The binder covers a mostly helical surface of the eukaryotic large ribosomal subunit protein bL12c, made up of a largely hydrophobic stretch and a patch rich in arginine and lysine. All structures and binding effects described here come from a prediction model, not from experiments at the bench.

Target sequence: MKITFLVLNGKFFKIYQVTEIIEKLKSITLLEATELVKQIEETFGVETSTAPMAAVNVTSSPAVEEKSSKEKGKDEQITFDLILQEVPSEDERSKRLTVFRIIRELTSLGLKESKELTNSLPKAIKESVSKSEAEEAKKQLESAGAKVAIQ

Starting design, a 90-residue minibinder: SNNDQDQEEIREMVQQMFSEVVILFVIKAGRIMRRILRAEGAGDRRAERRAKRRLARLLRPFKRFLRRYAAAGLDSPEDVIEDFRRELLQ

Modelled complex:
Amino acid sequence: MKITFLVLNGKFFKIYQVTEIIEKLKSITLLEATELVKQIEETFGVETSTAPMAAVNVTSSPAVEEKSSKEKGKDEQITFDLILQEVPSEDERSKRLTVFRIIRELTSLGLKESKELTNSLPKAIKESVSKSEAEEAKKQLESAGAKVAIQ
Amino acid sequence: SNNDQDQEEIREMVQQMFSEVVILFVIKAGRIMRRILRAEGAGDRRAERRAKRRLARLLRPFKRFLRRYAAAGLDSPEDVIEDFRRELLQ
């Protein structure tokens, strides 16, 4: 079934309905998600009894080439430390979650441990890494709204 | 109270992570459902069967994810969610 049951009083009604759907999805429960799947199966006549998990093609992330620049730090270092200085505030939930995802990838910490780490900032989250690794991690964190220093 | 605030934020983050994965699933399923409807309208039975099989290949892993998420409870649900999110983004 399409969602284009637009109609009636023009574009305002369509936009309003999409907004309501998104708001419901933001708070969707496990039970509601289970029922959603059941309704899709019934509506389209799809059987999903025991089958192998569908493996989809691997994605490739485009690599962004970083220009290495000579940093005029106090030292000519070969290894660097990545210092997390600030994370987005609790009011910026989407950015904050993205930063926590990156922290978890870099440190292999769970969500609780990552939260505890942000309570003691500034703190080193990577130590003795190459300049390219430090700059890539810094780029990811800063793009998500964190403040990061390389030392 | 600091512990209580941290636990509430963690729950909210898990809920946000869960809802993001469901939204991503809905977007992907919607594209396939549109293909089914288009194939039906065109009378193209071969395309319709292919699109239904593709929908099944999306639904099965999502059902498994929901079971794993239910089974995780408070035991690192974020890992279950992130594993499936990575699968959907591939």

The binder's first helix reaches both regions, its second lies along the hydrophobic stretch around target L30, V37 and I40, and its third faces target R101 and R104. Every edit is to the binder, and each variant is compared with the baseline, the best design so far.

The first variant pairs M13H with Q90D. M13, in helix 1, nestles among target R96, L97, F100 and L111, while the terminal Q90 has no stable target contact. The variant scores below the baseline. Neither new residue holds a contact, the binder shifts, and its D6 loses bonds to target K115 and N119. A polar ring probably suits this greasy site poorly, though the edits are not separated.

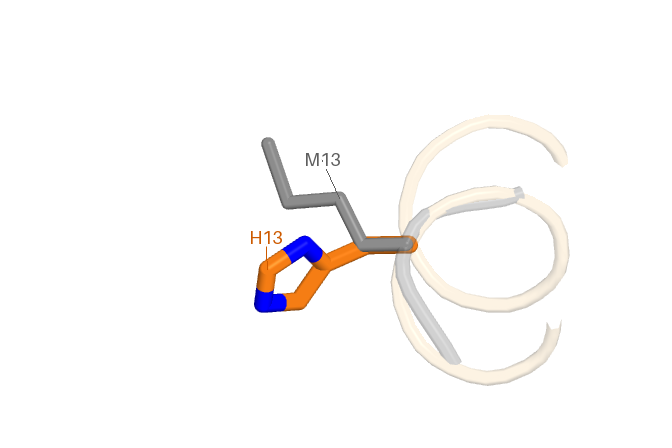
M13H, with the old binder overlaid on the new pose and no target residue near enough to draw; close-ups show old side chains in gray, new ones in orange and target residues in blue. In every panel, a dashed line is a polar contact in that particular model; the text goes by what most predictions agree on, which may be fewer bonds.

E12D shortens a helix 1 acid that forms a salt bridge with target R93. Predicted affinity rises, and this becomes the baseline. D12 keeps the bridge, while binder Q15 and Q16 gain contacts with target S27 and R93, respectively. The shorter side chain may let the helix settle closer.

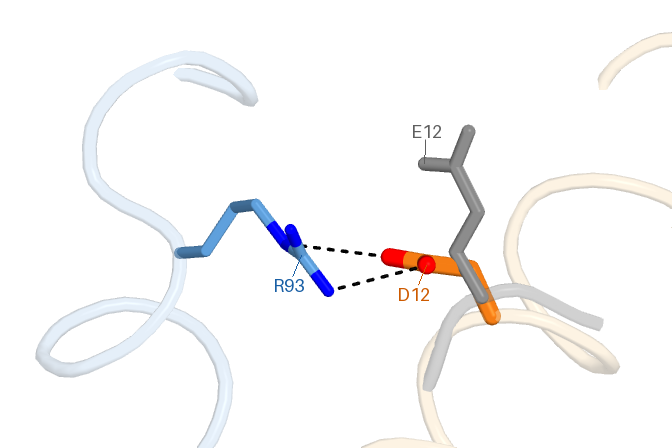
E12D beside target R93.

F62Y adds a hydroxyl to a helix 2 ring that rests against target V37. The edit is predicted to weaken binding. Y62 still meets V37 and adds a hydrogen bond to the backbone of target A33, but that bond may not repay the cost of taking a hydroxyl out of water.

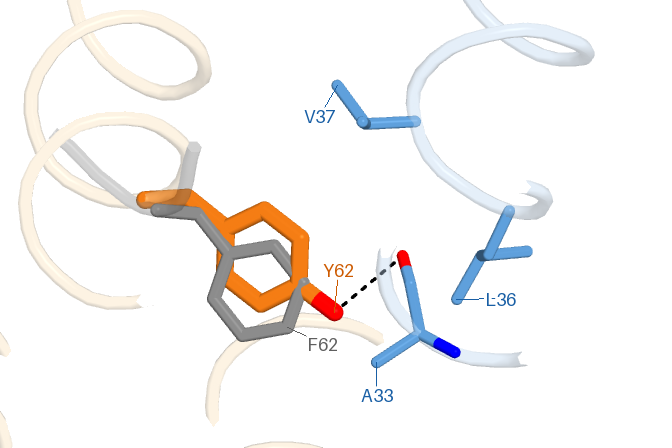
F62Y with target A33, L36 and V37.

Next come M17Y and G30L, both in helix 1, where M17 touches target L97 and G30 has no lasting target contact. The pair is expected to enhance affinity, and both edits are carried forward. Y17 lies against target L97, R101 and L111 and hydrogen-bonds to the L97 backbone. Binder L30 stays off the target, though leucine could stabilize the helix relative to glycine, so either edit may contribute.

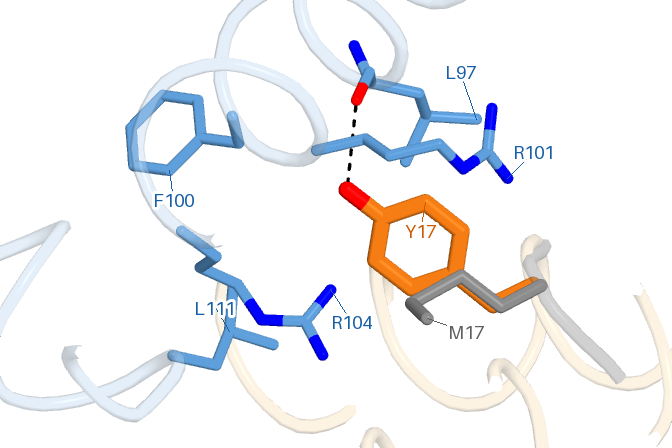
M17Y among target L97, F100, R101, R104 and L111.

F18N replaces the helix 1 ring that covers target I28, T29 and L30. Predicted affinity falls sharply, and the model can no longer place the binder with confidence. A small polar amide presumably cannot replace the ring's hydrophobic surface.

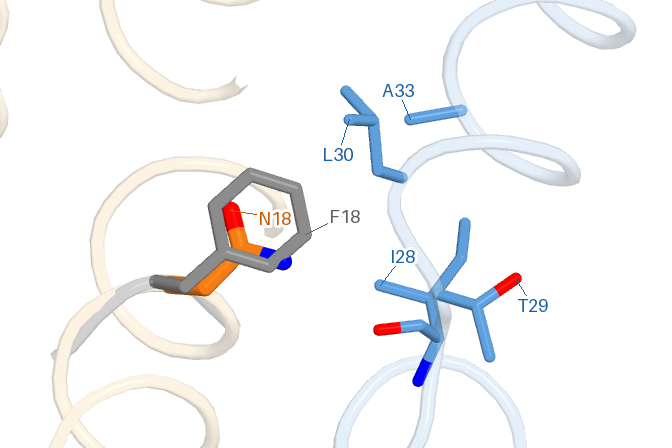
F18N overlaid on the earlier design's pose, with target I28, T29, L30 and A33.

Y17N exchanges the tyrosine that spans target L97, R101 and L111 for asparagine. This variant scores far below the baseline. N17 only grazes L97, and binder Q15 loses its hydrogen bond to the backbone of target K26. The site appears to need a long side chain with ample nonpolar surface.

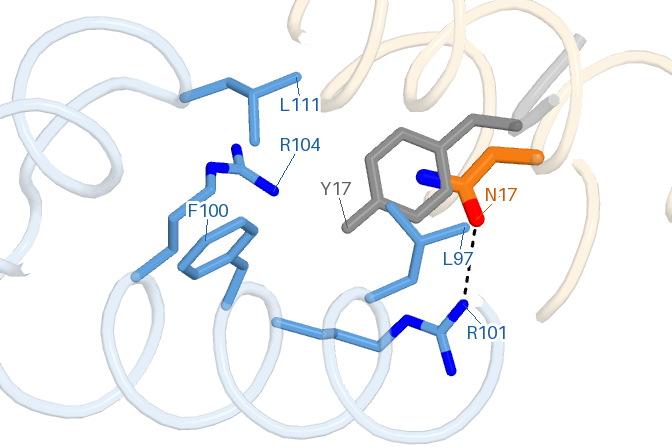
Y17N with target L97, F100, R101, R104 and L111.

F18Y comes with D79S, altering the ring over target I28 to L30 and a helix 3 salt bridge to target R104. Together they are predicted to weaken binding greatly. Y18 keeps I28 and hydrogen-bonds to the T29 backbone but loses its contact with L30, while S79 hardly reaches R104. Added polarity at 18 is a plausible cause, but neither edit is isolated.

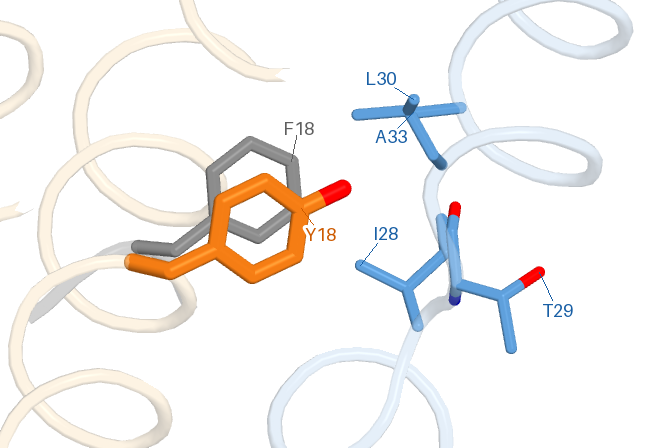
F18Y with target I28, T29, L30 and A33.

L59N changes a helix 2 leucine seated against target I40 and T48. It is expected to reduce affinity. N59 merely brushes target V37, I40, E41 and T48, suggesting that an amide of similar size cannot stand in for leucine's nonpolar packing.

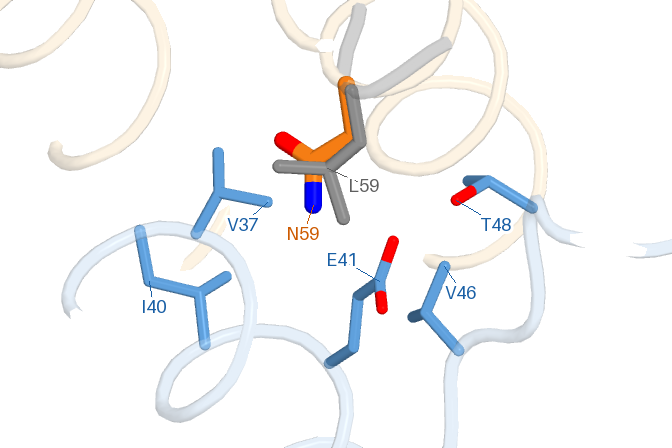
L59N with target V37, I40, E41, V46 and T48.

A56H and L66W enlarge two helix 2 residues: A56 skims target V46, E47 and T48, and L66 contacts target L30, A33 and T34. The variant scores well below the baseline. H56 meets V46 and T48 and hydrogen-bonds to the E47 backbone; W66 hydrogen-bonds to T34 but gives up A33. Several helix 1 contacts disappear, so the extra bulk at one or both sites may disturb the overall fit.

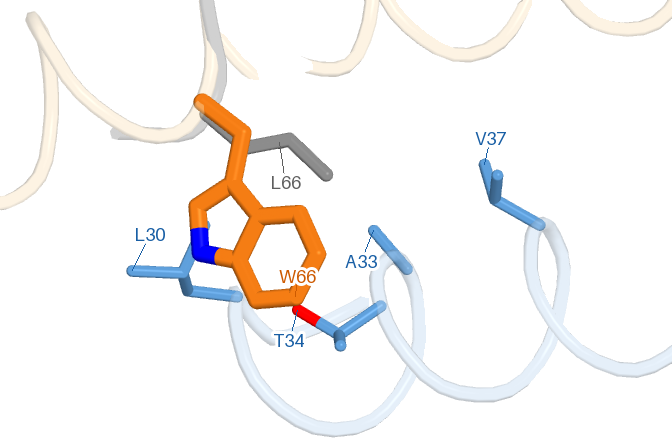
L66W with target L30, A33, T34 and V37.

D6Y and M33Y put tyrosines far apart on helix 1. D6 forms a salt bridge with target K115 and a hydrogen bond with N119, and M33 lies against target I40 and F44. Predicted affinity drops steeply. No reliable binding pose emerges, so the lost charge and possible crowding near F44 remain equally open explanations.

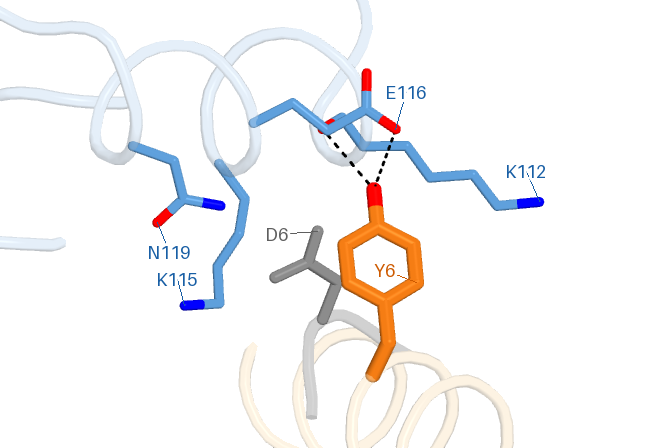
D6Y with target K112, K115, E116 and N119.

Y17M restores the original residue at the site bounded by target L97, R101 and L111, while M33I branches the side chain touching target I40 and F44. The combination is expected to reduce affinity substantially. M17 retains only L97 and I33 only F44. Both sites lose coverage, so the decline cannot be assigned to the tyrosine's removal alone.

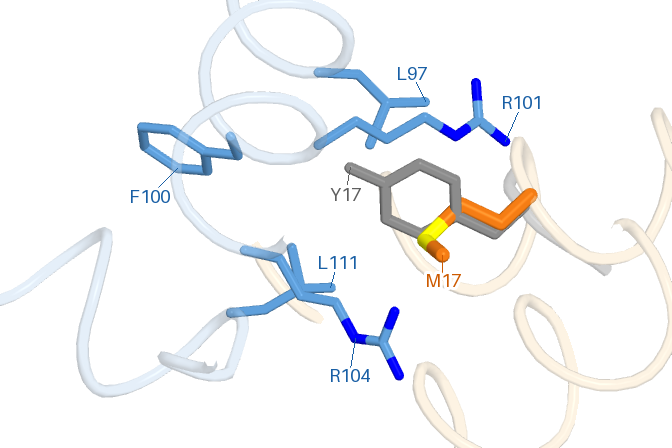
Y17M with target L97, F100, R101, R104 and L111.

D79E lengthens the acid paired with target R104. The variant scores level with the baseline, which is retained. E79 makes only glancing contact with R104, so this salt bridge seems dispensable, at least while the negative charge remains.

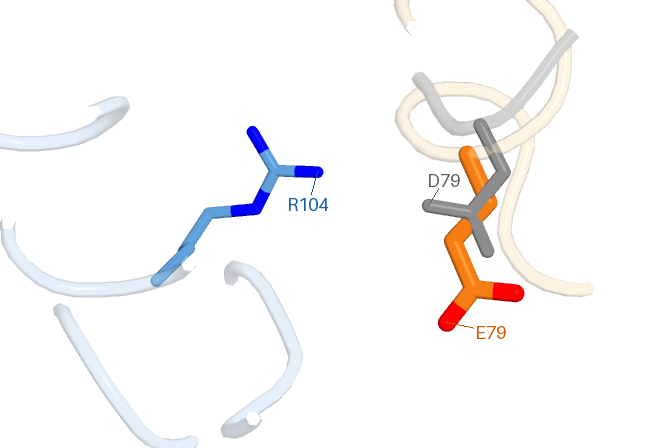
D79E beside target R104.

Q16E puts a charge on a helix 1 residue touching target R93 and L97. Predicted affinity is essentially unchanged, and the edit is not kept. E16 holds on to L97 and forms a salt bridge with R93, perhaps adding little because binder D12 already pairs with that arginine.

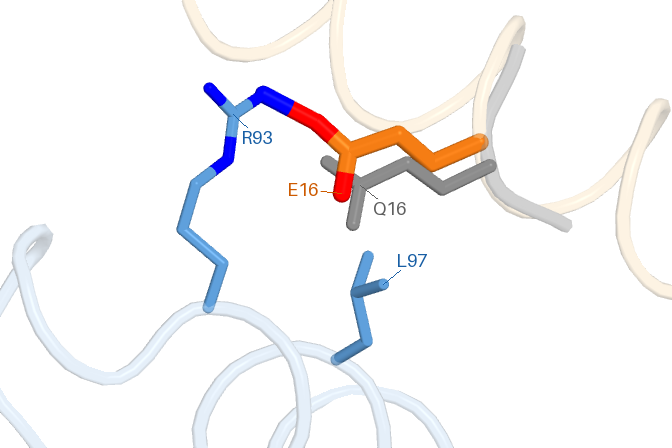
Q16E with target R93 and L97.

E9T removes a helix 1 acid that bridges to target R96 and K115 while sitting close to the like-charged target E90. It is predicted to weaken binding considerably. T9 still touches K115, but the salt bridges are gone. Their attraction evidently outweighs any repulsion from E90, and threonine may also suit the helix less well.

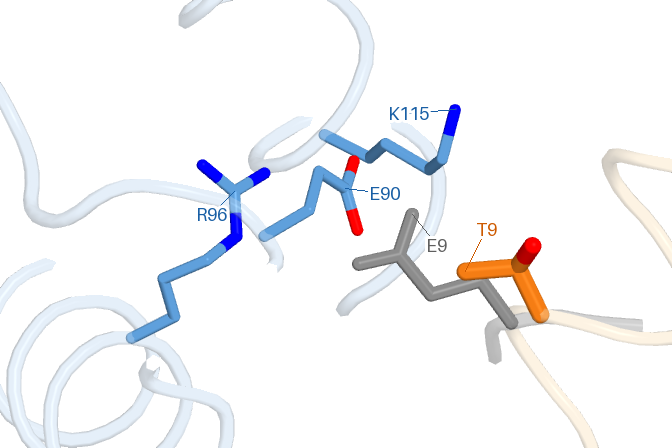
E9T with target E90, R96 and K115.

R86K swaps basic residues in helix 3, where R86 only skirts target E105. The variant scores about the same as the baseline and is not adopted. K86 has no persistent target contact, as fits a position on the fringe of the interface.

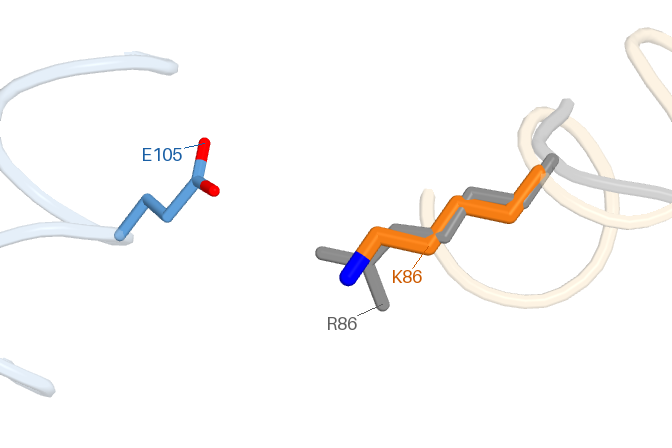
R86K beside target E105.

The best design overall carries E12D, M17Y and G30L. It scores far above the starting design, and its interface is predicted with confidence.

Final sequence: SNNDQDQEEIRDMVQQYFSEVVILFVIKALRIMRRILRAEGAGDRRAERRAKRRLARLLRPFKRFLRRYAAAGLDSPEDVIEDFRRELLQ

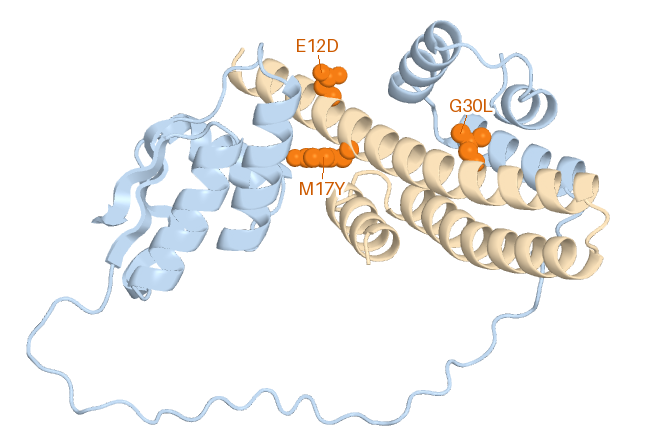
The final complex, with the target in pale blue, the binder in pale orange and side chains that differ from the start as orange spheres.

Along the target's hydrophobic stretch, the predictions favor nonpolar binder side chains: phenylalanine at 18 over target I28 to L30, leucine at 59 against I40, and phenylalanine at 62 against V37. On the basic patch they favor tyrosine at 17, spanning target L97, R101 and L111, glutamate at 9 for R96 and K115, and aspartate over glutamate at 12 for R93. Binder D6, M13, M33, A56 and L66 look worth keeping and leucine at 30 may help, though these were only changed in pairs. Positions 16, 79 and 86 tolerate conservative swaps.

The predictions argue against small polar residues at the packing positions, and against adding hydroxyls or bulk along the hydrophobic stretch. A new hydrogen bond or salt bridge is not enough by itself to raise predicted affinity; the model favors designs that preserve close nonpolar packing and the charge pairs near the start of helix 1.